# Shaping an antibody interface on an RlpA-like barrel

The target is the RlpA-like protein double-psi beta-barrel domain-containing protein of Steinernema hermaphroditum, possibly represented here by a single domain, and the binder is an antibody Fv.

Target sequence: MFRPLLFVLAIAASTLTAFEFGEEYDGDFTYYDNSGYGACGSEINAAEEDLVAVSASFWTSDNTNNDPLCENVCVEVSYNGNSITVPVKDKCPSCEKQHLDLSKSAFEQLADIDVGHVYGAKWSFQRC

Starting design: VH: EVQLVESGGGLVQPGGSLRLSCAASGFTFSSHGMVWVRQAPGKGLEWVAFISSDGDDKYYADTMKGRFTISRDNSKNTLYLQMNSLRAEDTAVYYCTRNTGPDFDKTVWGQGTLVTVSS VL: DIQMTQSPSSLSASVGDRVTITCSASSSIHYVYWYQQKPGKSPKPWIYRTSHLASGVPSRFSGSGSGTDFTLTISSLQPEDFATYYCQHDQDFPFTFGQGTKVEIK

Computed backbone of the complex, before any changes:
């Protein structure tokens, strides 16, 4: 234990979030297929990469690139006995808390793309 | 039938206050975010405010910040807009609409309630 | 705030004409949404996520675009298409509208 004080103080400063790991939502999901920069600041291709945009209500930072949601946060989604885990990479301002906007590639693992909007899913925030 | 009915509009003097209501029926109100949109006579649509389904998150257009407060009572299936410090440019028809997000084509708008701010 | 600018502000066209309305965003957005509004009526959802027709919208309507530039097209204008059309984004709050495009028949 050589320099523990500096790292402990840095960790303690990041505890306020608008989401809780393991909290289960009875929710719904849609898909999108954009490419560009997501709210976490990384380049995304929602047509081909597994990722999720979550409701604006979970984002707390004015600069979304620095939001706690961008730090190794995933969503586990279950529907019809199938489950996927995908990283949070984007913000969905029009989504209610229980609504996920999945990438097209993620959506296709749970339902036919022609459905467009799926109800009766369960999901939670998880560490990736 | 999904219905939204706005009320509480009327004539008010500049600097006055008014509270609008939106009565919802035909759907599970507590599962949907709600939006106020306004339209000045002969003008375009202007987004006013949003409130989440549980009421925990609220967002406002910059011109309304500090003057307008969106709220809801899920036990009464009612959305509210408290308008303070009213100005002539707040004269408009105020619509409530259900934020469907996922079901845009099922978005419902009320008929609107007229607010007139005049001396 | 992201501003949405529609062009033209109004247009007159004949039945059967092809009509194109544009909507430009001040910064890149993922999707545009279109509403139809007739005088004295509430707006109706028309096109969502840029290109998907809302329920009951005739197939003569279409939407396209990406980035900052989006269009609504009517392939063959009909008498019932007289209305004002608004675009809107849902990228970040506030979800601003375009100023509207009024479509009139000659």
């Amino acid at each position: 234990m050589f320099r523990p004080l500096l790292f402990v103080l840095a960790i303690a400063a990041s505890t306020l979030t608008a989401f809780e790991f393991g909290e289960e939502y009875d929710g719904d999901f849609t898909y999108y297929d954009n490419s560009g920069y997501g709210a976490c600041g990384s380049e995304i291709n929602a047509a081909e990469e597994d990722l999720v945009a979550v409701s604006a209500s979970f984002w707390t930072s004015d600069n979304t690139n620095n939001d706690p949601l961008c730090e190794n946060v995933c969503v586990e989604v279950s529907y019809n006995g199938n489950s996927i885990t995908v990283p949070v990479k984007d913000k969905c301002p029009s989504c209610e808390k229980q609504h996920l906007d999945l990438s097209k590639s993620a959506f296709e693992q749970l339902a036919d793309i022609d459905v467009g909007h799926v109800y009766g899913a369960k999901w939670s925030f998880q560490r990736c | 039938e999904v219905q939204l009915v706005e009320s509480g509009g009327g004539l008010v003097q500049p600097g006055g206050s008014l509270r609008l209501s939106c009565a919802a029926s035909g759907f599970t109100f507590s599962s949907h975010g709600m939006v106020w949109v306004r339209q000045a006579p002969g003008k375009g649509l202007e987004w006013v405010a949003f409130i989440s389904s549980d009421g925990d998150d609220k967002y406002y257009a910059d011109t309304m910040k500090g003057r307008f407060t969106i709220s809801r009572d899920n036990s009464k299936n009612t959305l509210y807009l408290q308008m303070n410090s009213l100005r002539a440019e707040d004269t408009a028809v105020y619509y409530c609409t259900r934020n469907t997000g996922p079901d845009f084509d099922k978005t419902v708008w009320g008929q609107g309630t007229l607010v007139t701010v005049s001396s | 705030d992201i501003q949405m600018t529609q062009s033209p502000s109004s247009l007159s066209a004949s039945v059967g004409d092809r009509v194109t309305i544009t909507c430009s965003a001040s910064s890149s957005i993922h999707y545009v949404y279109w509403y139809q509004q007739k005088p004295g009526k509430s707006p109706k959802p028309w096109i969502y996520r840029t290109s998907h027709l809302a329920s009951g919208v005739p197939s003569r309507f279409s939407g396209s675009g990406s980035g900052t530039d989006f269009t609504l097209t009517i392939s063959s204008l009909q008498p019932e298409d007289f209305a004002t059309y608004y675009c809107q984004h849902d990228q970040d709050f506030p979800f601003t509208f375009g100023q509207g495009t009024k479509v009139e028949i000659k």

The site spans a target loop carrying P93, S94 and E96, a stretch around Y32 and N34, and the acidic strand residues D90 and D101. At the outset, the heavy chain hydrogen-bonds to target S94 and E96, while the light chain meets target Y32, N34, P93 and D101. Numbering is sequential along each chain and follows no antibody convention.

All structures and effects on binding described here come from computation, not from experiment. Each candidate is made from, and compared with, the best design so far, called the baseline. Its mutations are carried forward only if it improves on that design.

## The loops facing target E96 and Y32

The first candidate pairs heavy-chain G33Y with light-chain H30T, and its predicted affinity is far lower. In the baseline, heavy-chain G33 in CDR-H1 hydrogen-bonds through its backbone to target E96, and light-chain H30 in CDR-L1 rests against target N34. The mutant cannot be placed reliably on the target. Tyrosine may be too bulky where the backbone approaches so closely, but either mutation could be responsible.

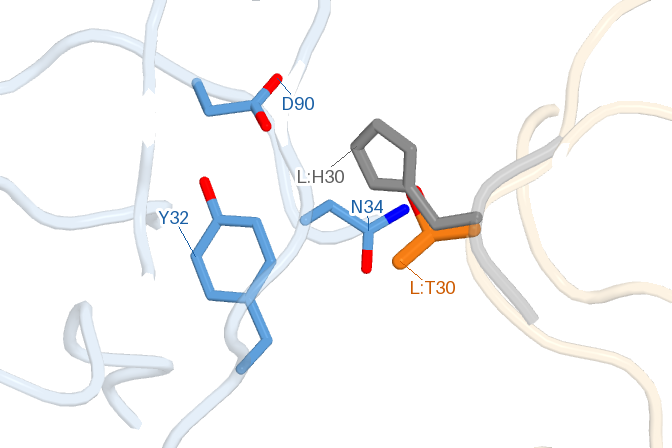
Light-chain H30T is laid onto the earlier pose, with the old side chain in gray, the new one in orange and target Y32, N34 and D90 in blue. Only one of the repeated predictions is pictured each time, with dashes for its possible hydrogen bonds; the discussion ignores those that don't recur across predictions.

Light-chain H30R gives a better predicted binder and becomes the baseline. Where histidine lay against target N34, arginine makes a backbone hydrogen bond to it, packs against target Y32 and forms a salt bridge with target D101. The long, cationic side chain plausibly suits an acid beside an aromatic ring. The gain comes although light-chain R49 gives up its own bridge to target D101 and heavy-chain P102 leaves target H99.

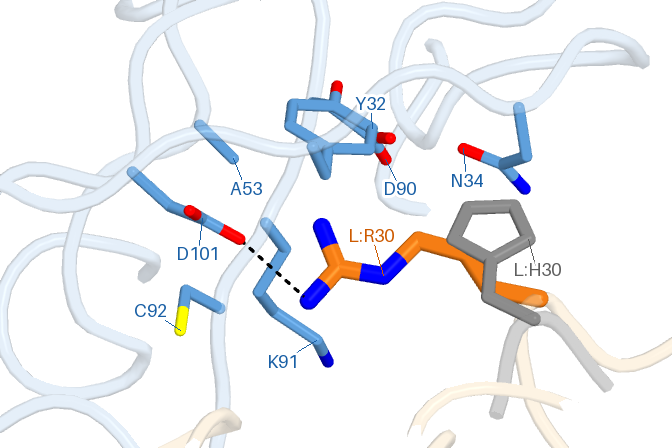
Light-chain H30R is shown among target residues including Y32, N34, D90 and D101.

With heavy-chain S52P, predicted affinity is essentially unchanged, and serine stays. Either residue at this CDR-H2 position only grazes target E96, so there seems to be little interaction to gain or lose.

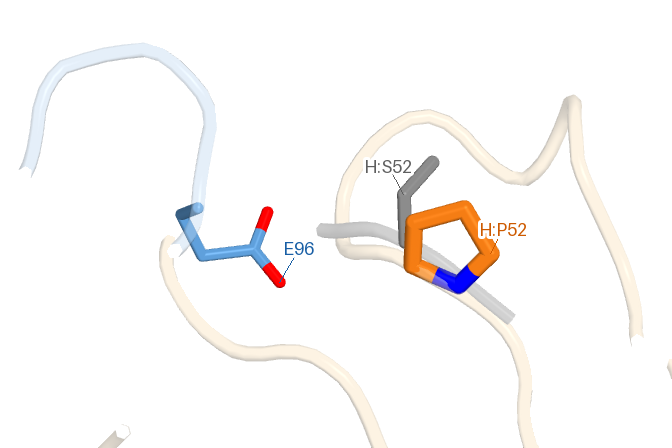
Heavy-chain S52P is shown beside target E96.

Heavy-chain G33S together with light-chain Y31H scores above the baseline, and both are kept. The serine preserves the backbone bond to target E96 and adds a side-chain hydrogen bond to it. In CDR-L1, histidine retains tyrosine's packing against target Y32, loses that against N34 and hydrogen-bonds to target D101.

The pose also shifts. Heavy-chain S53 releases target E96, light-chain I29 gains a backbone bond to target N34, and heavy-chain P102 returns to target H99, ceding target C92 to light-chain R30. Each mutation offers a donor to a carboxylate, so either could account for the improvement.

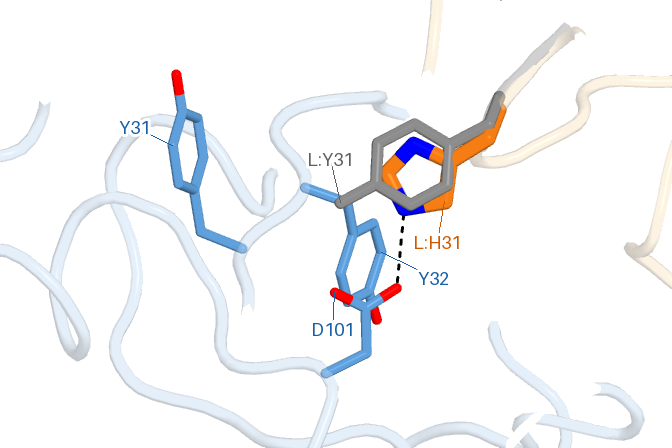
Light-chain Y31H is shown with target Y31, Y32 and D101, the old binder laid onto the new pose.

## Light-chain contacts around target N34 and P93

A candidate bearing light-chain S28T and D92H is less likely to bind, by the model. Light-chain S28 hydrogen-bonds to target N34 and the backbone of S35, whereas threonine scarcely reaches them, perhaps because its methyl group hinders placement of the hydroxyl. In CDR-L3, the aspartate brushes target K91 and P93, and histidine only P93. Removing a negative charge near that lysine could also contribute.

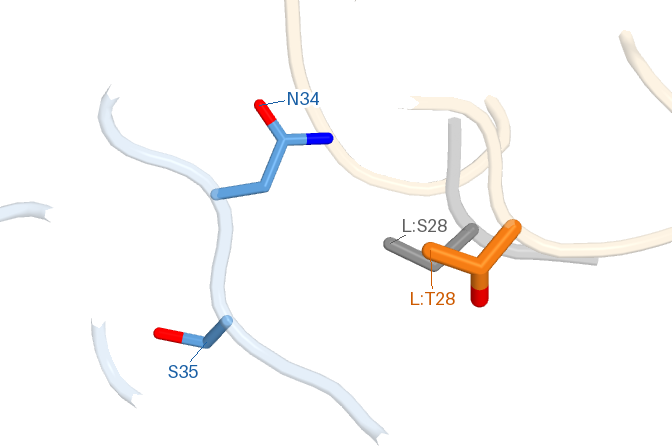
Light-chain S28T is shown next to target N34 and S35.

Combining light-chain I29L with the reversion H31Y lowers predicted affinity sharply. Leucine loses the backbone bond to target N34 and finds no lasting contact. Tyrosine lies against target Y32 and N34 but lacks histidine's bond to target D101. Heavy-chain S53 regains its bonds to target E96 without rescuing the design. The CDR-L1 hydrogen bonds therefore appear valuable, though their contributions cannot be separated here.

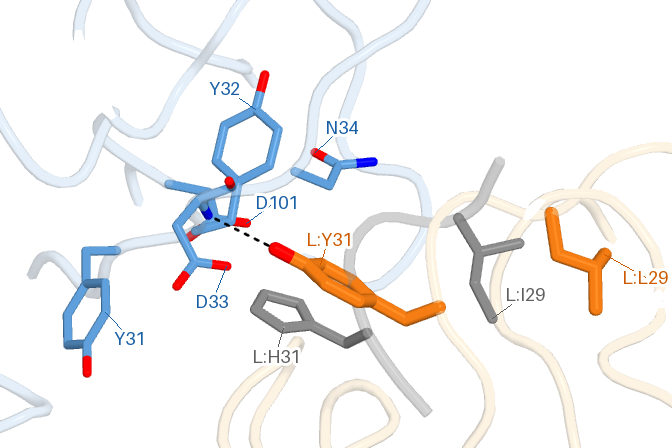
Light-chain H31Y and I29L are shown with target Y31 through N34 and D101.

Light-chain F95D, in CDR-L3, makes a far poorer predicted binder. Phenylalanine covers target P93 and S94, while aspartate makes only glancing contact with the proline. Light-chain Q91 gains a hydrogen bond to target D90 and light-chain D92 a salt bridge with target K91, but these do not compensate. The likely cost is exchanging an aromatic surface, well matched to a proline ring, for a charge that prefers water.

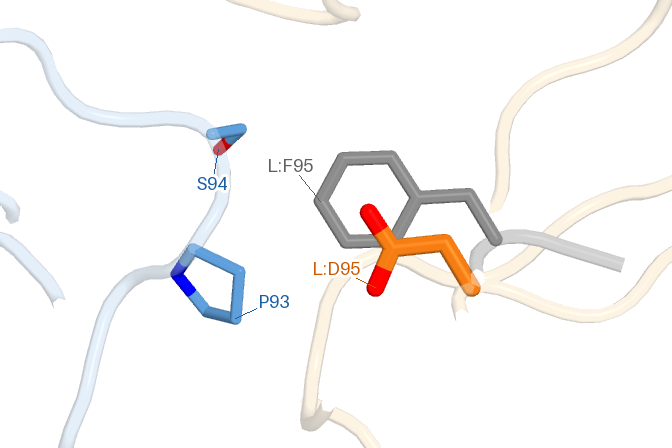
Light-chain F95D is shown against target P93 and S94.

## CDR-H2 and CDR-L2

The pair of heavy-chain D57N and light-chain S51N scores below the baseline. Heavy-chain residue 57 stays in marginal contact with target S57, and light-chain residue 51 has no persistent partner in either form. Elsewhere, light-chain R30 trades packing against target C92 for N34. The contacts offer no clear explanation for the decline.

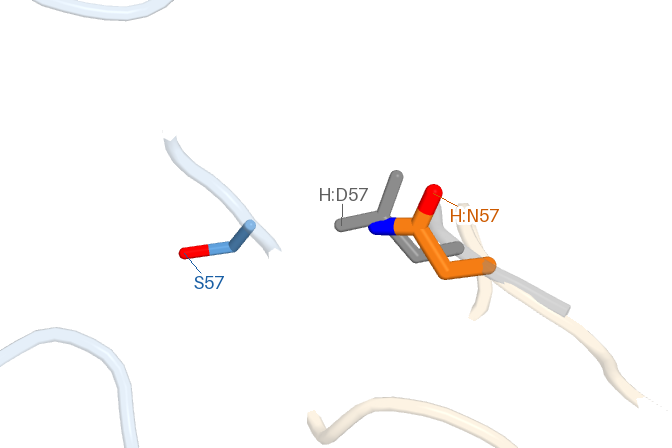
Heavy-chain D57N is shown near target S57.

Predicted affinity is lower with heavy-chain S53L. Serine only skims target E96, whereas leucine packs against it, and heavy-chain P102 adds packing against target S94 and C95. More contact is thus no guarantee of improvement. A hydrocarbon side chain may shield the glutamate from water without supplying a hydrogen bond in return.

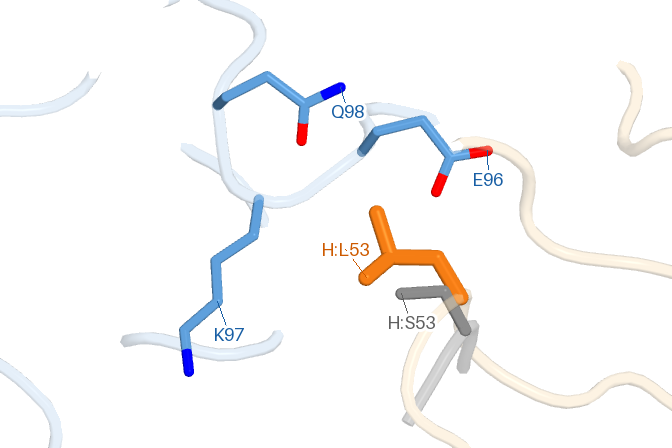
Heavy-chain S53L is shown with target E96, K97 and Q98.

## CDR-H3 and the surroundings of target D90 and D101

Heavy-chain P102F with light-chain S28D yields a poorer predicted binder. Phenylalanine keeps proline's contacts with target H99 and H117 and extends to target T30 and C95. Aspartate forfeits serine's hydrogen bonds to target N34 and S35, merely skirting S35 and G36. That loss echoes the light-chain S28T candidate and may outweigh the added packing, although the phenylalanine could itself be unfavorable.

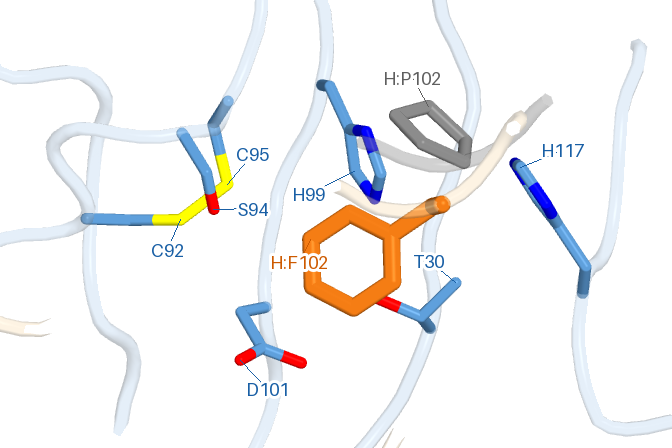
Heavy-chain P102F is shown among target residues including T30, C95, H99 and H117.

The reversions heavy-chain S33G and light-chain R30H together score below the baseline. Glycine holds target E96 through its backbone alone, while heavy-chain S53 again bonds to that glutamate. Histidine rests against target Y32 and N34, without arginine's contact with target C92 or bridge to D101. The result fits the earlier benefit of arginine but leaves the separate value of heavy-chain S33 open.

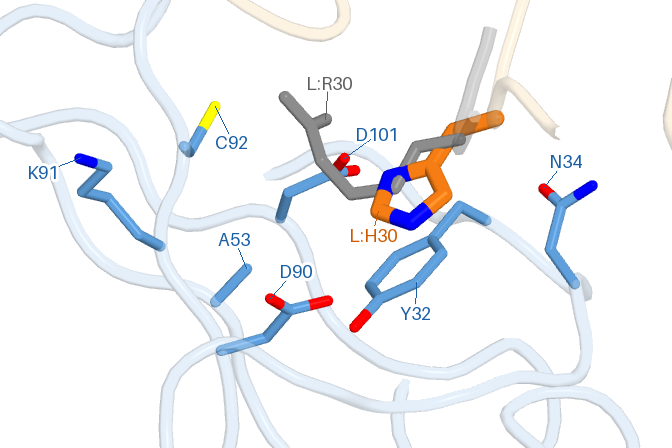
Light-chain R30H is shown among target residues including Y32, N34, C92 and D101.

With light-chain R30D and R49K, the Fv is much less likely to bind, by the model. Aspartate loses the bridge to target D101 and sits close to target D90, where repulsion is likely. Light-chain R49 had packed against target T30 and bonded to the backbone of G116; lysine instead meets target Y32 and bridges to D101. The pose shifts, breaking the hydrogen bonds of light-chain I29 and H31 and the packing of light-chain F93 against target P93. A replacement salt bridge apparently cannot offset this disruption.

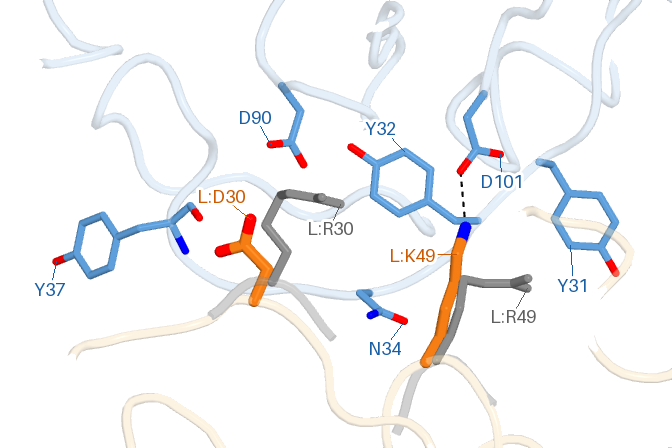
Light-chain R30D and R49K are shown near target Y32, D90 and D101, the old binder laid onto the new pose.

Light-chain Q91W scores far below the baseline. Glutamine lightly touches target D90, K91 and P93, and tryptophan settles against K91. Meanwhile, light-chain I29, R30 and H31 lose their respective contacts with target N34, C92 and D101. The large ring in CDR-L3 probably gains its own packing at the expense of CDR-L1.

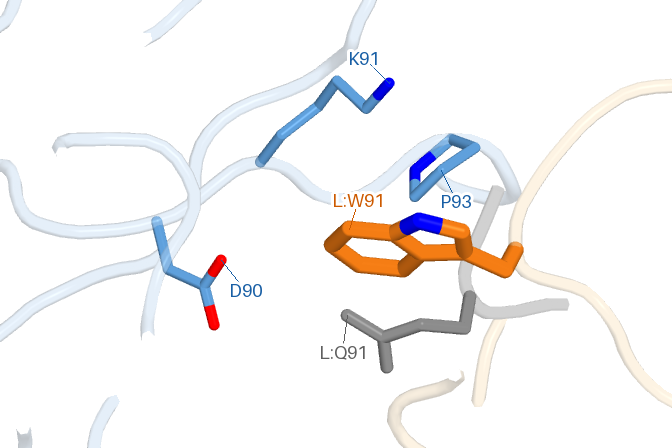
Light-chain Q91W is shown with target D90, K91 and P93.

For heavy-chain N99I with F104E, predicted affinity is higher, and both CDR-H3 mutations are retained. Isoleucine replaces asparagine's hydrogen bond to the backbone of target S94 with packing against that residue. Neither phenylalanine nor glutamate at heavy-chain position 104 contacts the target consistently. A snugger fit at target S94 is a plausible cause, but an indirect effect of glutamate on the loop cannot be excluded.

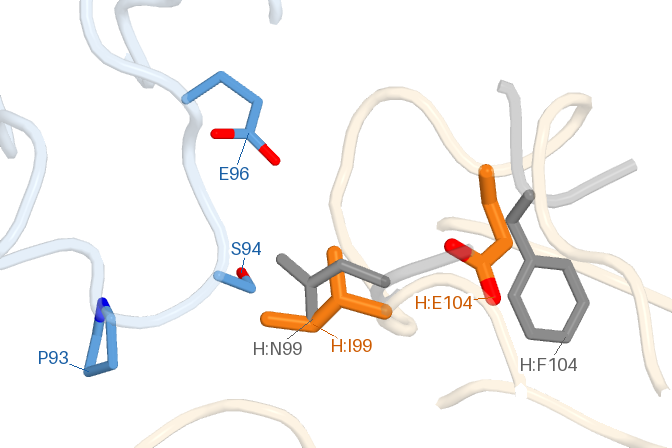
Heavy-chain N99I and F104E are shown with target P93, S94 and E96.

## The interface as a whole

This last candidate is the best overall, with a confidently modelled interface and far higher predicted affinity than the start. It carries heavy-chain G33S, N99I and F104E and light-chain H30R and Y31H.

Final design: VH: EVQLVESGGGLVQPGGSLRLSCAASGFTFSSHSMVWVRQAPGKGLEWVAFISSDGDDKYYADTMKGRFTISRDNSKNTLYLQMNSLRAEDTAVYYCTRITGPDEDKTVWGQGTLVTVSS VL: DIQMTQSPSSLSASVGDRVTITCSASSSIRHVYWYQQKPGKSPKPWIYRTSHLASGVPSRFSGSGSGTDFTLTISSLQPEDFATYYCQHDQDFPFTFGQGTKVEIK

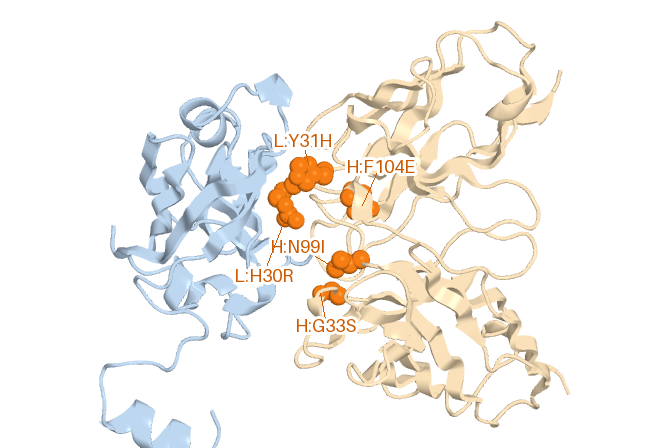
The final complex is shown with the target in pale blue, the binder in pale orange and side chains that differ from the start as orange spheres.

The predictions most clearly favor a long cation at light-chain position 30, where arginine spans target Y32, C92 and D101, and an aromatic ring at light-chain position 95, over target P93 and S94. Paired mutations give less direct support to light-chain S28 and I29 beside target N34, and to light-chain H31 as a donor to target D101. With the same caution, they favor a small hydroxyl side chain at heavy-chain position 33 for target E96, and hydrophobic heavy-chain I99 against target S94, accompanied by heavy-chain E104.

The predictions disfavor acids at light-chain positions 30 and 95, a bulky ring at light-chain position 91 and possibly heavy-chain position 33, and leucine at heavy-chain position 53. In the model, added packing is a poor exchange for the polar contacts that CDR-L1 makes with target N34 and D101.